The target was dynein light chain roadblock-type 2 from Sciaridae, possibly a single domain of it.

Target sequence: MANKTIREQREYIEECIRLIMQKKDVSDALVIDLNGYPMKSTMSDELTLRHIGLYGQVIDKARFMLTQLDPNDEITFMRIRSKNHEVIITPDDKCIFLVIQNPRSEDRL

Starting nanobody, numbered sequentially along the chain: QVQLQESGGGLVQPGGSLRLSCAASGSTSSINWIGWYRQPPGKQREWVATIFNDGRLLYADSVKGRFAISRDNAKNTVYLQMNDLKPEDTAVYYCNAQVRFTQSWGQGTQVTVSS

Modelled complex:
């Protein structure tokens, strides 16, 4: 099992965010550690804290439901599409990536 | 489980000061951060300030320079020092503790700034 130093993990996350933000439909990105601390965010402080609380509960409930159905399974990807947004949630080894996209962009996609 | 109790609210004239306290009990070692929120009459609850376990402080733009959040770890208490109070600061002030992704809320303390 390969372990990363804290500096290496931070550099990896910053590079991931940079690449994610280059995609046309992405408006914001947020990385949360497994304890619920914000590691990096493109949103304001208020919006960041609000997103952690709300989506963190969604993630935890989804994991609980999966554990009740198949304890050997795990979530690798979640997508929530609403009228005005699409939120993509990708757990990683030591953090959670949360990406917010515009649901429809005509020519700039 | 974490329980929170606010105190220190009251009636104050514009330009005055108040200090709010948020006393935490229960599983306090599991708290990631404590925040202050307020709900003005007839409006939605809004974020005011947050103090993280590591000491980082965050403030809403509307209170920067006038409010200061601090913590006394020996008493498990977080404070909100409110200076230069304005009528628009009138609200019920709530403290909130975040344990990973779960929030616990206090019952609130009324702050009234009368002109």
């Amino acid at each position: 099992m390969a372990n990363k130093t804290i500096r290496e993990q931070r550099e990896y996350i910053e590079e991931c965010i940079r690449l994610i933000m280059q995609k046309k439909d992405v408006s914001d990105a947020l990385v949360i550690d497994l304890n619920g601390y914000p590691m990096k965010s493109t949103m304001s402080d208020e919006l960041t804290l609000r997103h952690i609380g709300l989506y963190g509960q969604v993630i935890d409930k989804a994991r609980f439901m999966l554990t009740q159905l198949d304890p050997n399974d795990e979530i690798t990807f979640m997508r929530i599409r609403s009228k005005n947004h699409e939120v993509i949630i990708t757990p990683d080894d030591k953090c959670i990536f949360l990406v917010i996209q515009n649901p429809r962009s005509e020519d700039r996609l | 489980q974490v329980q929170l109790q606010e105190s220190g609210g009251g009636l104050v004239q514009p330009g005055g000061s108040l200090r709010l306290s948020c006393a935490a009990s229960g599983s306090t070692s599991s708290i990631n951060w404590i925040g202050w929120y307020r709900q003005p009459p007839g409006k939605q609850r809004e974020w005011v300030a947050t103090i993280f376990n590591d000491g980082r402080l965050l403030y809403a733009d509307s209170v920067k320079g006038r409010f200061a959040i601090s913590r006394d770890n020996a008493k498990n208490t977080v404070y909100l020092q409110m200076n230069d109070l304005k009528p628009e600061d009138t609200a019920v002030y709530y403290c909130n503790a975040q344990v990973r992704f779960t929030q616990s809320w206090g019952q609130g303390t009324q702050v009234t700034v009368s002109s």

All structures and binding effects described here were computed, and none was measured.

The first mutant, R100N with F101M in the binder's CDR3, came out behind the starting design in the prediction. R100 had formed a salt bridge with target D60 and a hydrogen bond to the backbone of target L34, and asparagine made neither. F101 had lain against target I32, G36, I52, G56, Q57 and D60, of which methionine kept only G56 and Q57. Either loss could have been responsible.

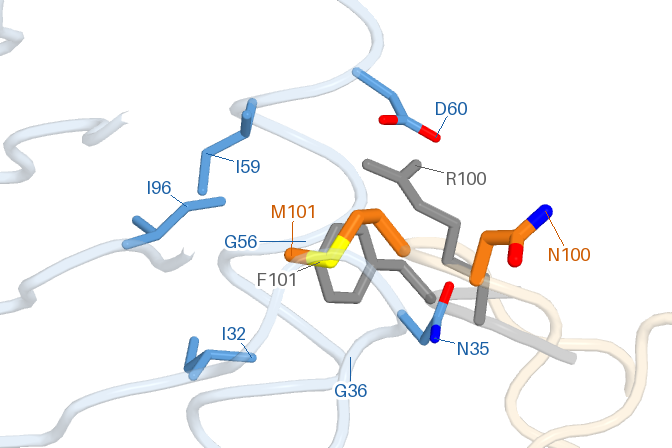
F101M and R100N near target N35, G56 and D60, with old side chains in gray, new ones in orange and target residues in blue. Only one of the repeated predictions is pictured each time, with dashes for its possible hydrogen bonds; some don't hold up in repeat predictions, and the text doesn't count them.

T102R was predicted to be tolerated, with no clear gain, and was not kept. The threonine had only grazed target Q57, whereas the arginine paired with target D60. Binder R100 lost its own bridge to that aspartate, which suggested that one arginine had simply replaced the other.

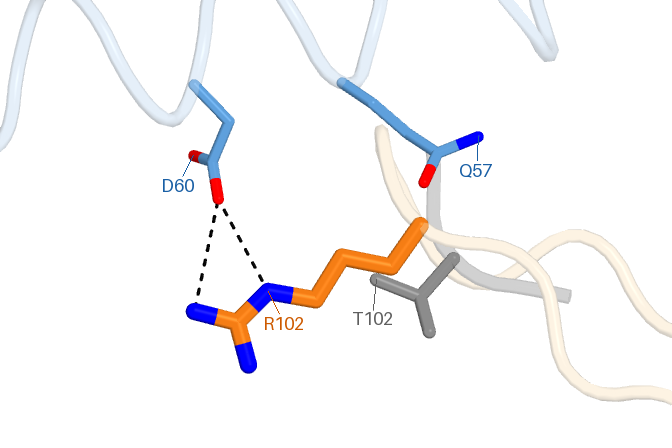
T102R with target Q57 and D60.

Together, T50I, R56N, Q98G and F101Q were expected to hurt badly. Binder T50 had rested on target L49 and F101 had made broad contact, while R56 and Q98 were peripheral. The mutant could not be placed reliably on the target, so its contacts were unknown.

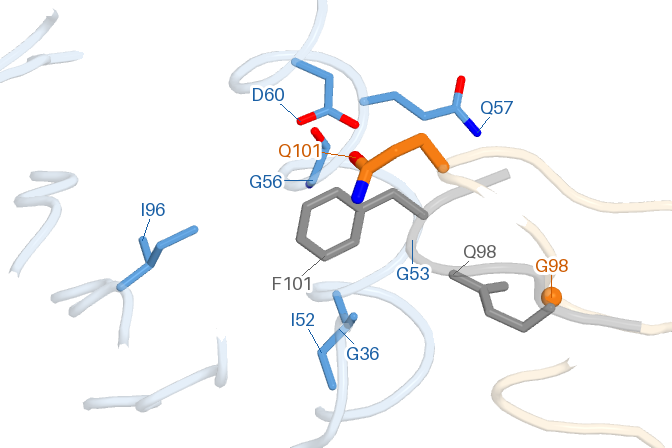
F101Q and Q98G overlaid on the earlier pose, near target I52, G53 and Q57.

T50E with F101N was far inferior by the score. No dependable complex emerged. A charge beside target L49 and a small polar group in place of the phenyl ring could each have disrupted hydrophobic packing.

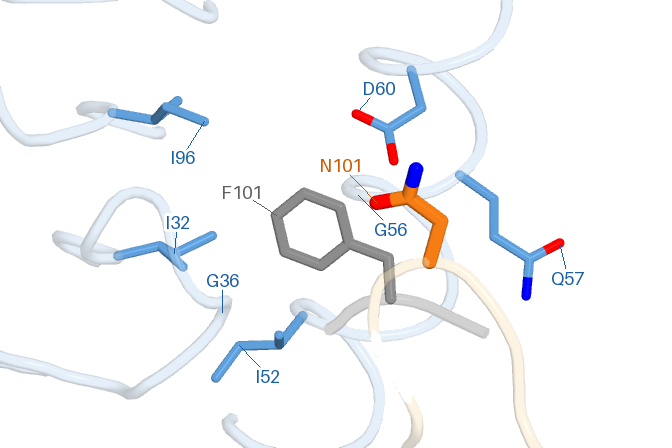
F101N overlaid on the earlier pose, among target I32, I52 and G56.

The combination of N32Y, F52G, Q98T and F101H was predicted to be very damaging. Binder N32 had hydrogen-bonded to the backbone of target N35, and F52 had covered target Y37, P38 and L49. With these and F101 all altered and the pose uncertain, no single change could be blamed.

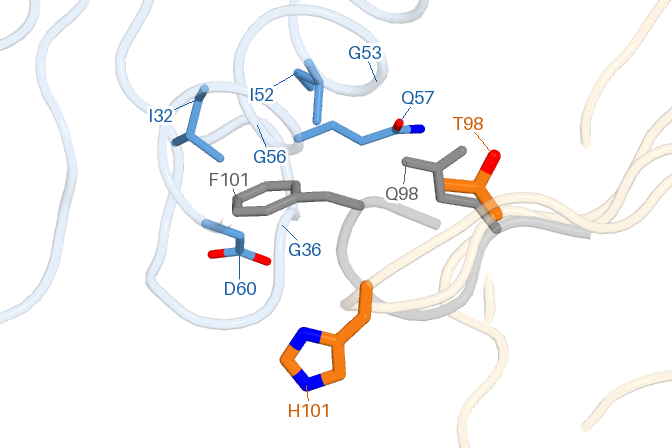
F101H and Q98T overlaid on the earlier pose, near target I52, G56 and Q57.

F52I, in CDR2, was predicted to be advantageous, and this mutant became the current lead. Isoleucine stayed against target Y37 but gave up the ring's contacts with target P38 and L49. A smaller hydrophobic side chain may have fitted more easily, although the contacts did not explain the gain.

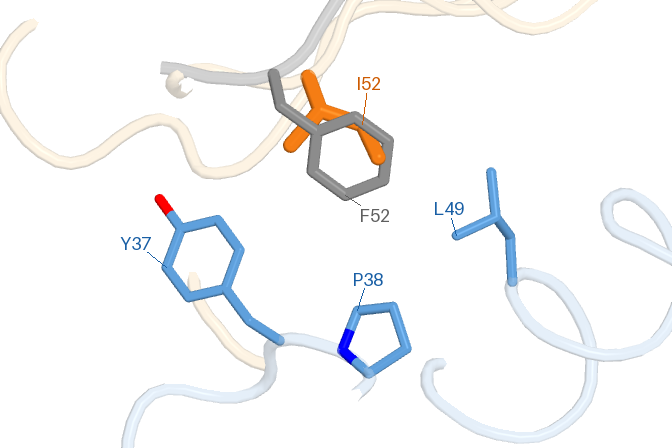
F52I with target Y37, P38 and L49.

A mutant carrying N32L, W33F, R56N and R100G came out far behind the current lead in the prediction. Leucine could not make the side-chain hydrogen bond to target N35, and glycine lost the links to target L34 and D60. Binder F33 still met target L49 and I52, while position 56 contributed little before or after.

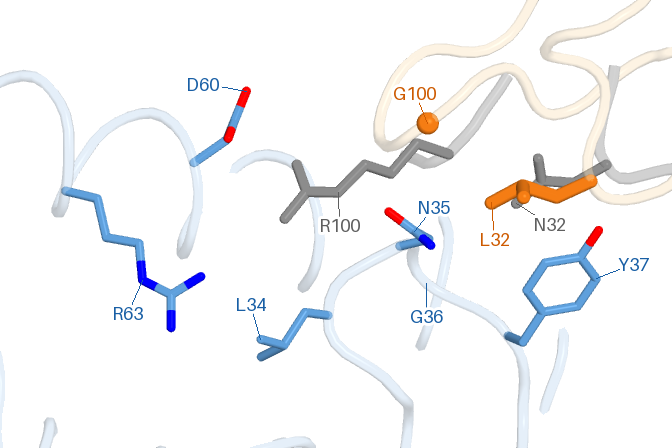
R100G and N32L near target L34, N35, Y37 and D60.

W33F with R100G was expected to hurt. The smaller CDR1 ring kept target L49 and I52 and added P38, but the salt bridge to target D60 disappeared. Binder F101 also shifted from target I52 and Q57 toward I32 and L34, so the changes may have altered how CDR3 sat.

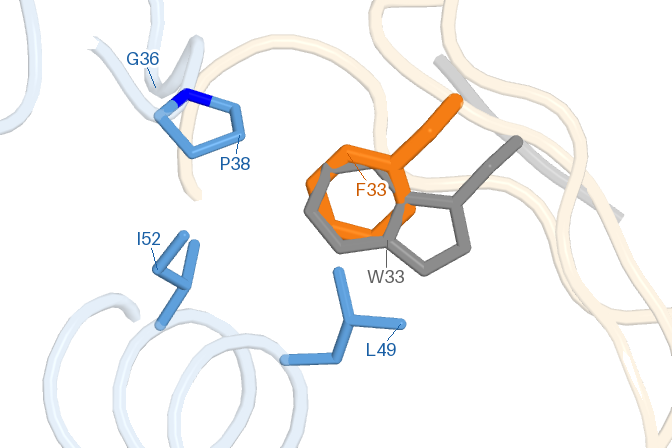
W33F with target P38, L49 and I52.

N32L, I52L, R100G and Q103N were jointly predicted to be very harmful. The hydrogen bonds to the backbone of target L34 and N35 were lost, along with the bridge to target D60. Binder L52 only brushed target Y37, and N103 only brushed target G53 and Q57, which apparently offered little in return.

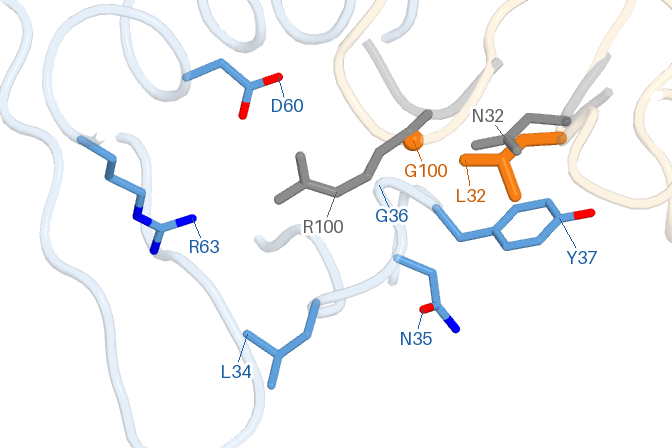
R100G and N32L beside target N35, G36, Y37 and D60.

The set I52W, R56Y, L58Y and F101I was much inferior by the score. Binder I52 had contacted target Y37, and L58 had contacted target D45 and L49. Bulky aromatics might have crowded this CDR2 surface, or isoleucine might have replaced the F101 ring poorly, but the pose was too uncertain to tell.

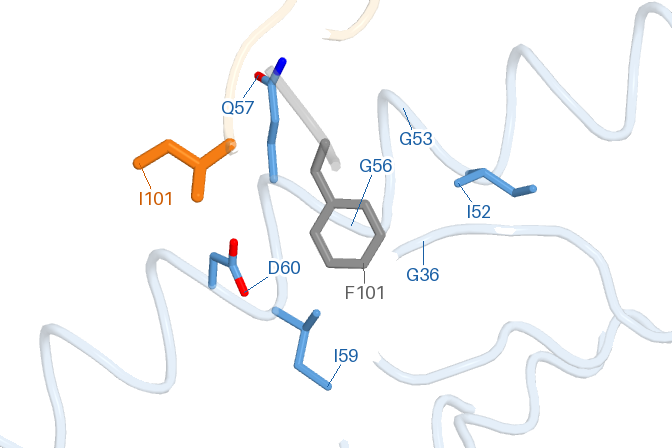
F101I overlaid on the earlier pose, near target I52, G56 and D60.

N53R with Q103S came out ahead in the prediction, and both joined F52I in the current lead. Binder R53 lay against target Y37 as the asparagine had, and position 103 remained without stable contact. The new interactions arose nearby in CDR2: D54 hydrogen-bonded to target Y37, R56 paired with target D45, and binder I52 reached target L49. The loop may have settled more favorably, though neither change was tested alone.

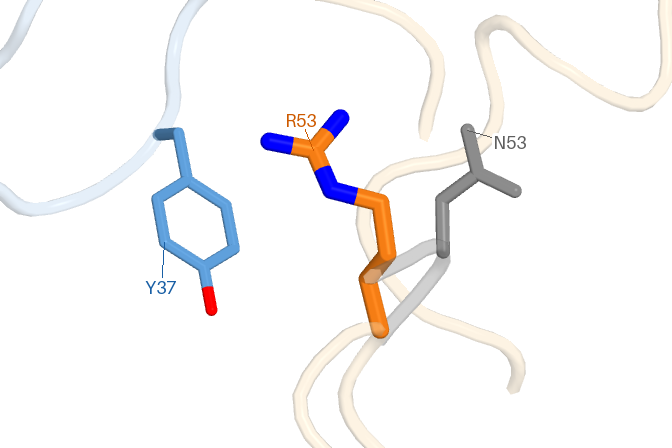
N53R with target Y37.

Combining W33F, I52F, R53S and R100G was expected to hurt greatly. The restored binder F52 regained target P38, but S53 lost target Y37. Glycine made a backbone hydrogen bond with target N35, which seemingly did not offset losses that included the salt bridges to target D45 and D60.

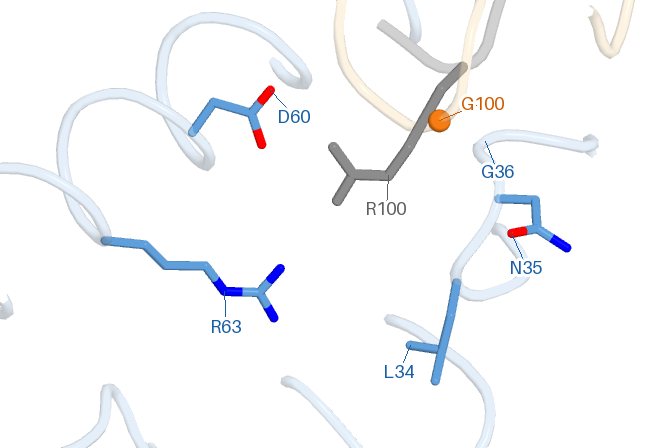
R100G with target L34, N35 and D60.

T102R, made on the current lead, was predicted to be harmless but no better, and was set aside. Neither threonine nor arginine held a lasting target contact here, perhaps because binder R100 already occupied target D60.

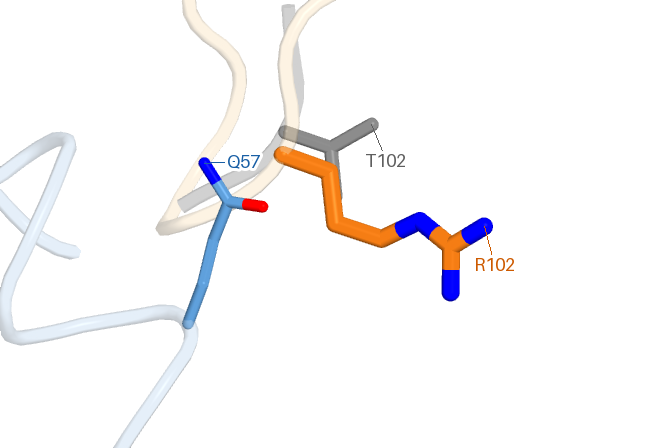
T102R near target Q57.

The pair W33F and R100G, made on this same lead, was predicted to be severely damaging. Binder F33 again added target P38, while glycine left target D60 without its arginine partner. Binder F101 lost both its packing against target I52 and its hydrogen bond to target Q57.

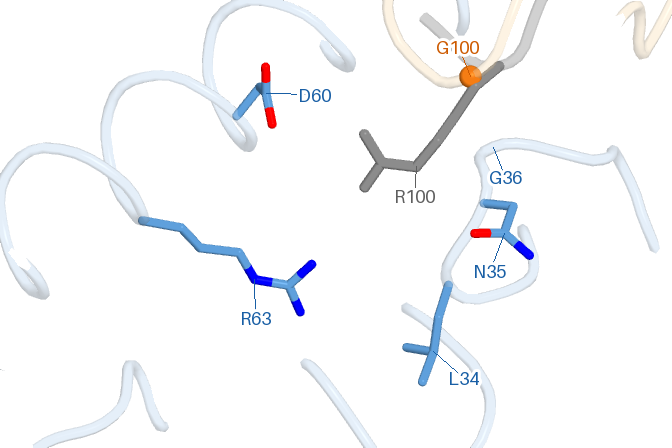
R100G near target N35, G36, D60 and R63.

W33F alone came out far behind in the prediction. Phenylalanine retained target L49 and I52 and gained P38, so the contacts did not account for so large a drop. Tryptophan may have filled the space better in this particular background.

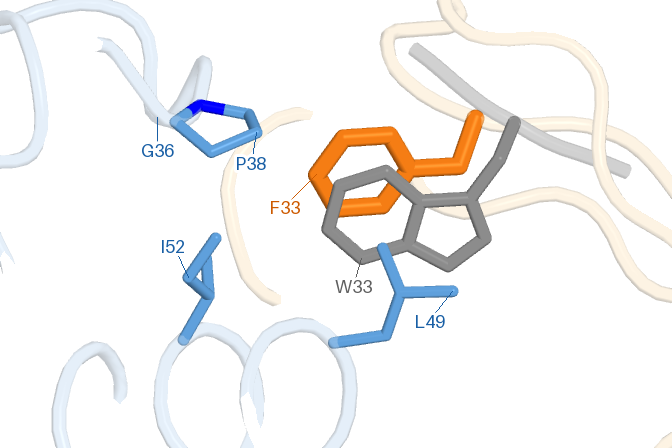
W33F among target G36, P38, L49 and I52.

L58N was about level by the score and was not carried forward. Asparagine stayed against target D45 and added a hydrogen bond to it. Such a bond can gain little when both partners must give up water to form it.

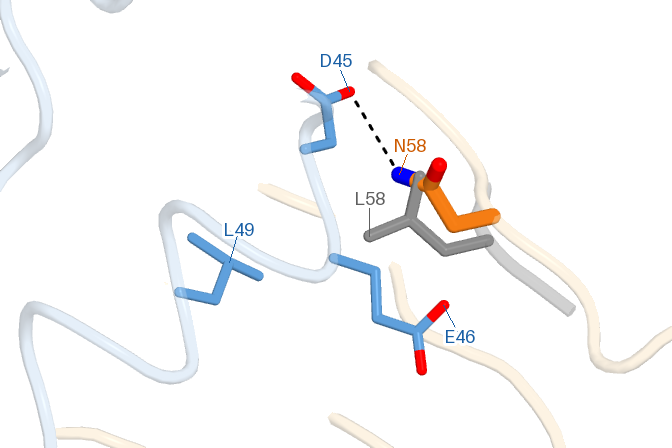
L58N with target D45, E46 and L49.

W33F, I52L, R100G and T102R together were predicted to be helpful, and all were kept. With R100 gone, binder R102 took over the salt bridge to target D60, and the arginine that had sat near the like charge of target R63 was no longer there. Binder F33 added target P38, L52 only skimmed target Y37 and L49, and R56 lost its bridge to target D45. Every earlier mutant with R100G had lacked a replacement bridge, so relocating the charge plausibly made the difference, although I52L could also have contributed.

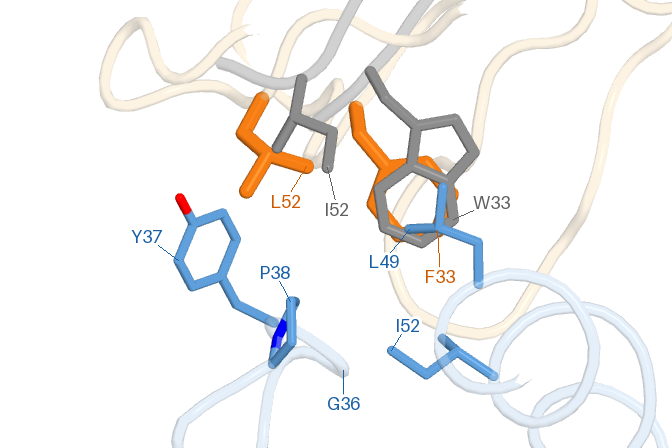
W33F and I52L with target Y37, P38, L49 and I52.

This last mutant was the best design overall, far superior to the start by the score, with a confidently modelled interface. It differed from the starting nanobody by W33F, F52L, N53R, R100G, T102R and Q103S.

Final sequence: QVQLQESGGGLVQPGGSLRLSCAASGSTSSINFIGWYRQPPGKQREWVATILRDGRLLYADSVKGRFAISRDNAKNTVYLQMNDLKPEDTAVYYCNAQVGFRSSWGQGTQVTVSS

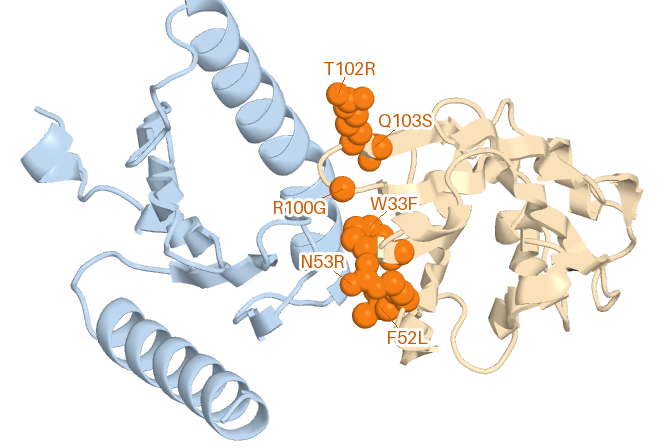
The final complex, with the target in pale blue, the binder in pale orange and side chains that differ from the start as orange spheres.

For this target, the predictions favored a phenylalanine at binder position 101, which in the final design lay among target I32, the L34 to G36 loop, G56, D60 and I96. Every mutant that replaced it fell behind, though always with other changes present. They also favored a CDR3 arginine paired with target D60, from either position 100 or 102, and having both brought no clear gain.

Around target L49, the favored designs placed an aromatic ring at binder position 33, supported by W47 and T50. Tryptophan was the safer ring at 33, since phenylalanine came out ahead only alongside I52L, R100G and T102R. Against target N35 and Y37, the best design used binder N32 and D54 for hydrogen bonds and R53 for packing. A medium aliphatic side chain suited binder position 52, and position 58 accepted leucine or asparagine beside target D45. The predictions argued against leaving target D60 unpaired or shrinking binder W33 on its own and, less directly, against replacing binder F101 or N32.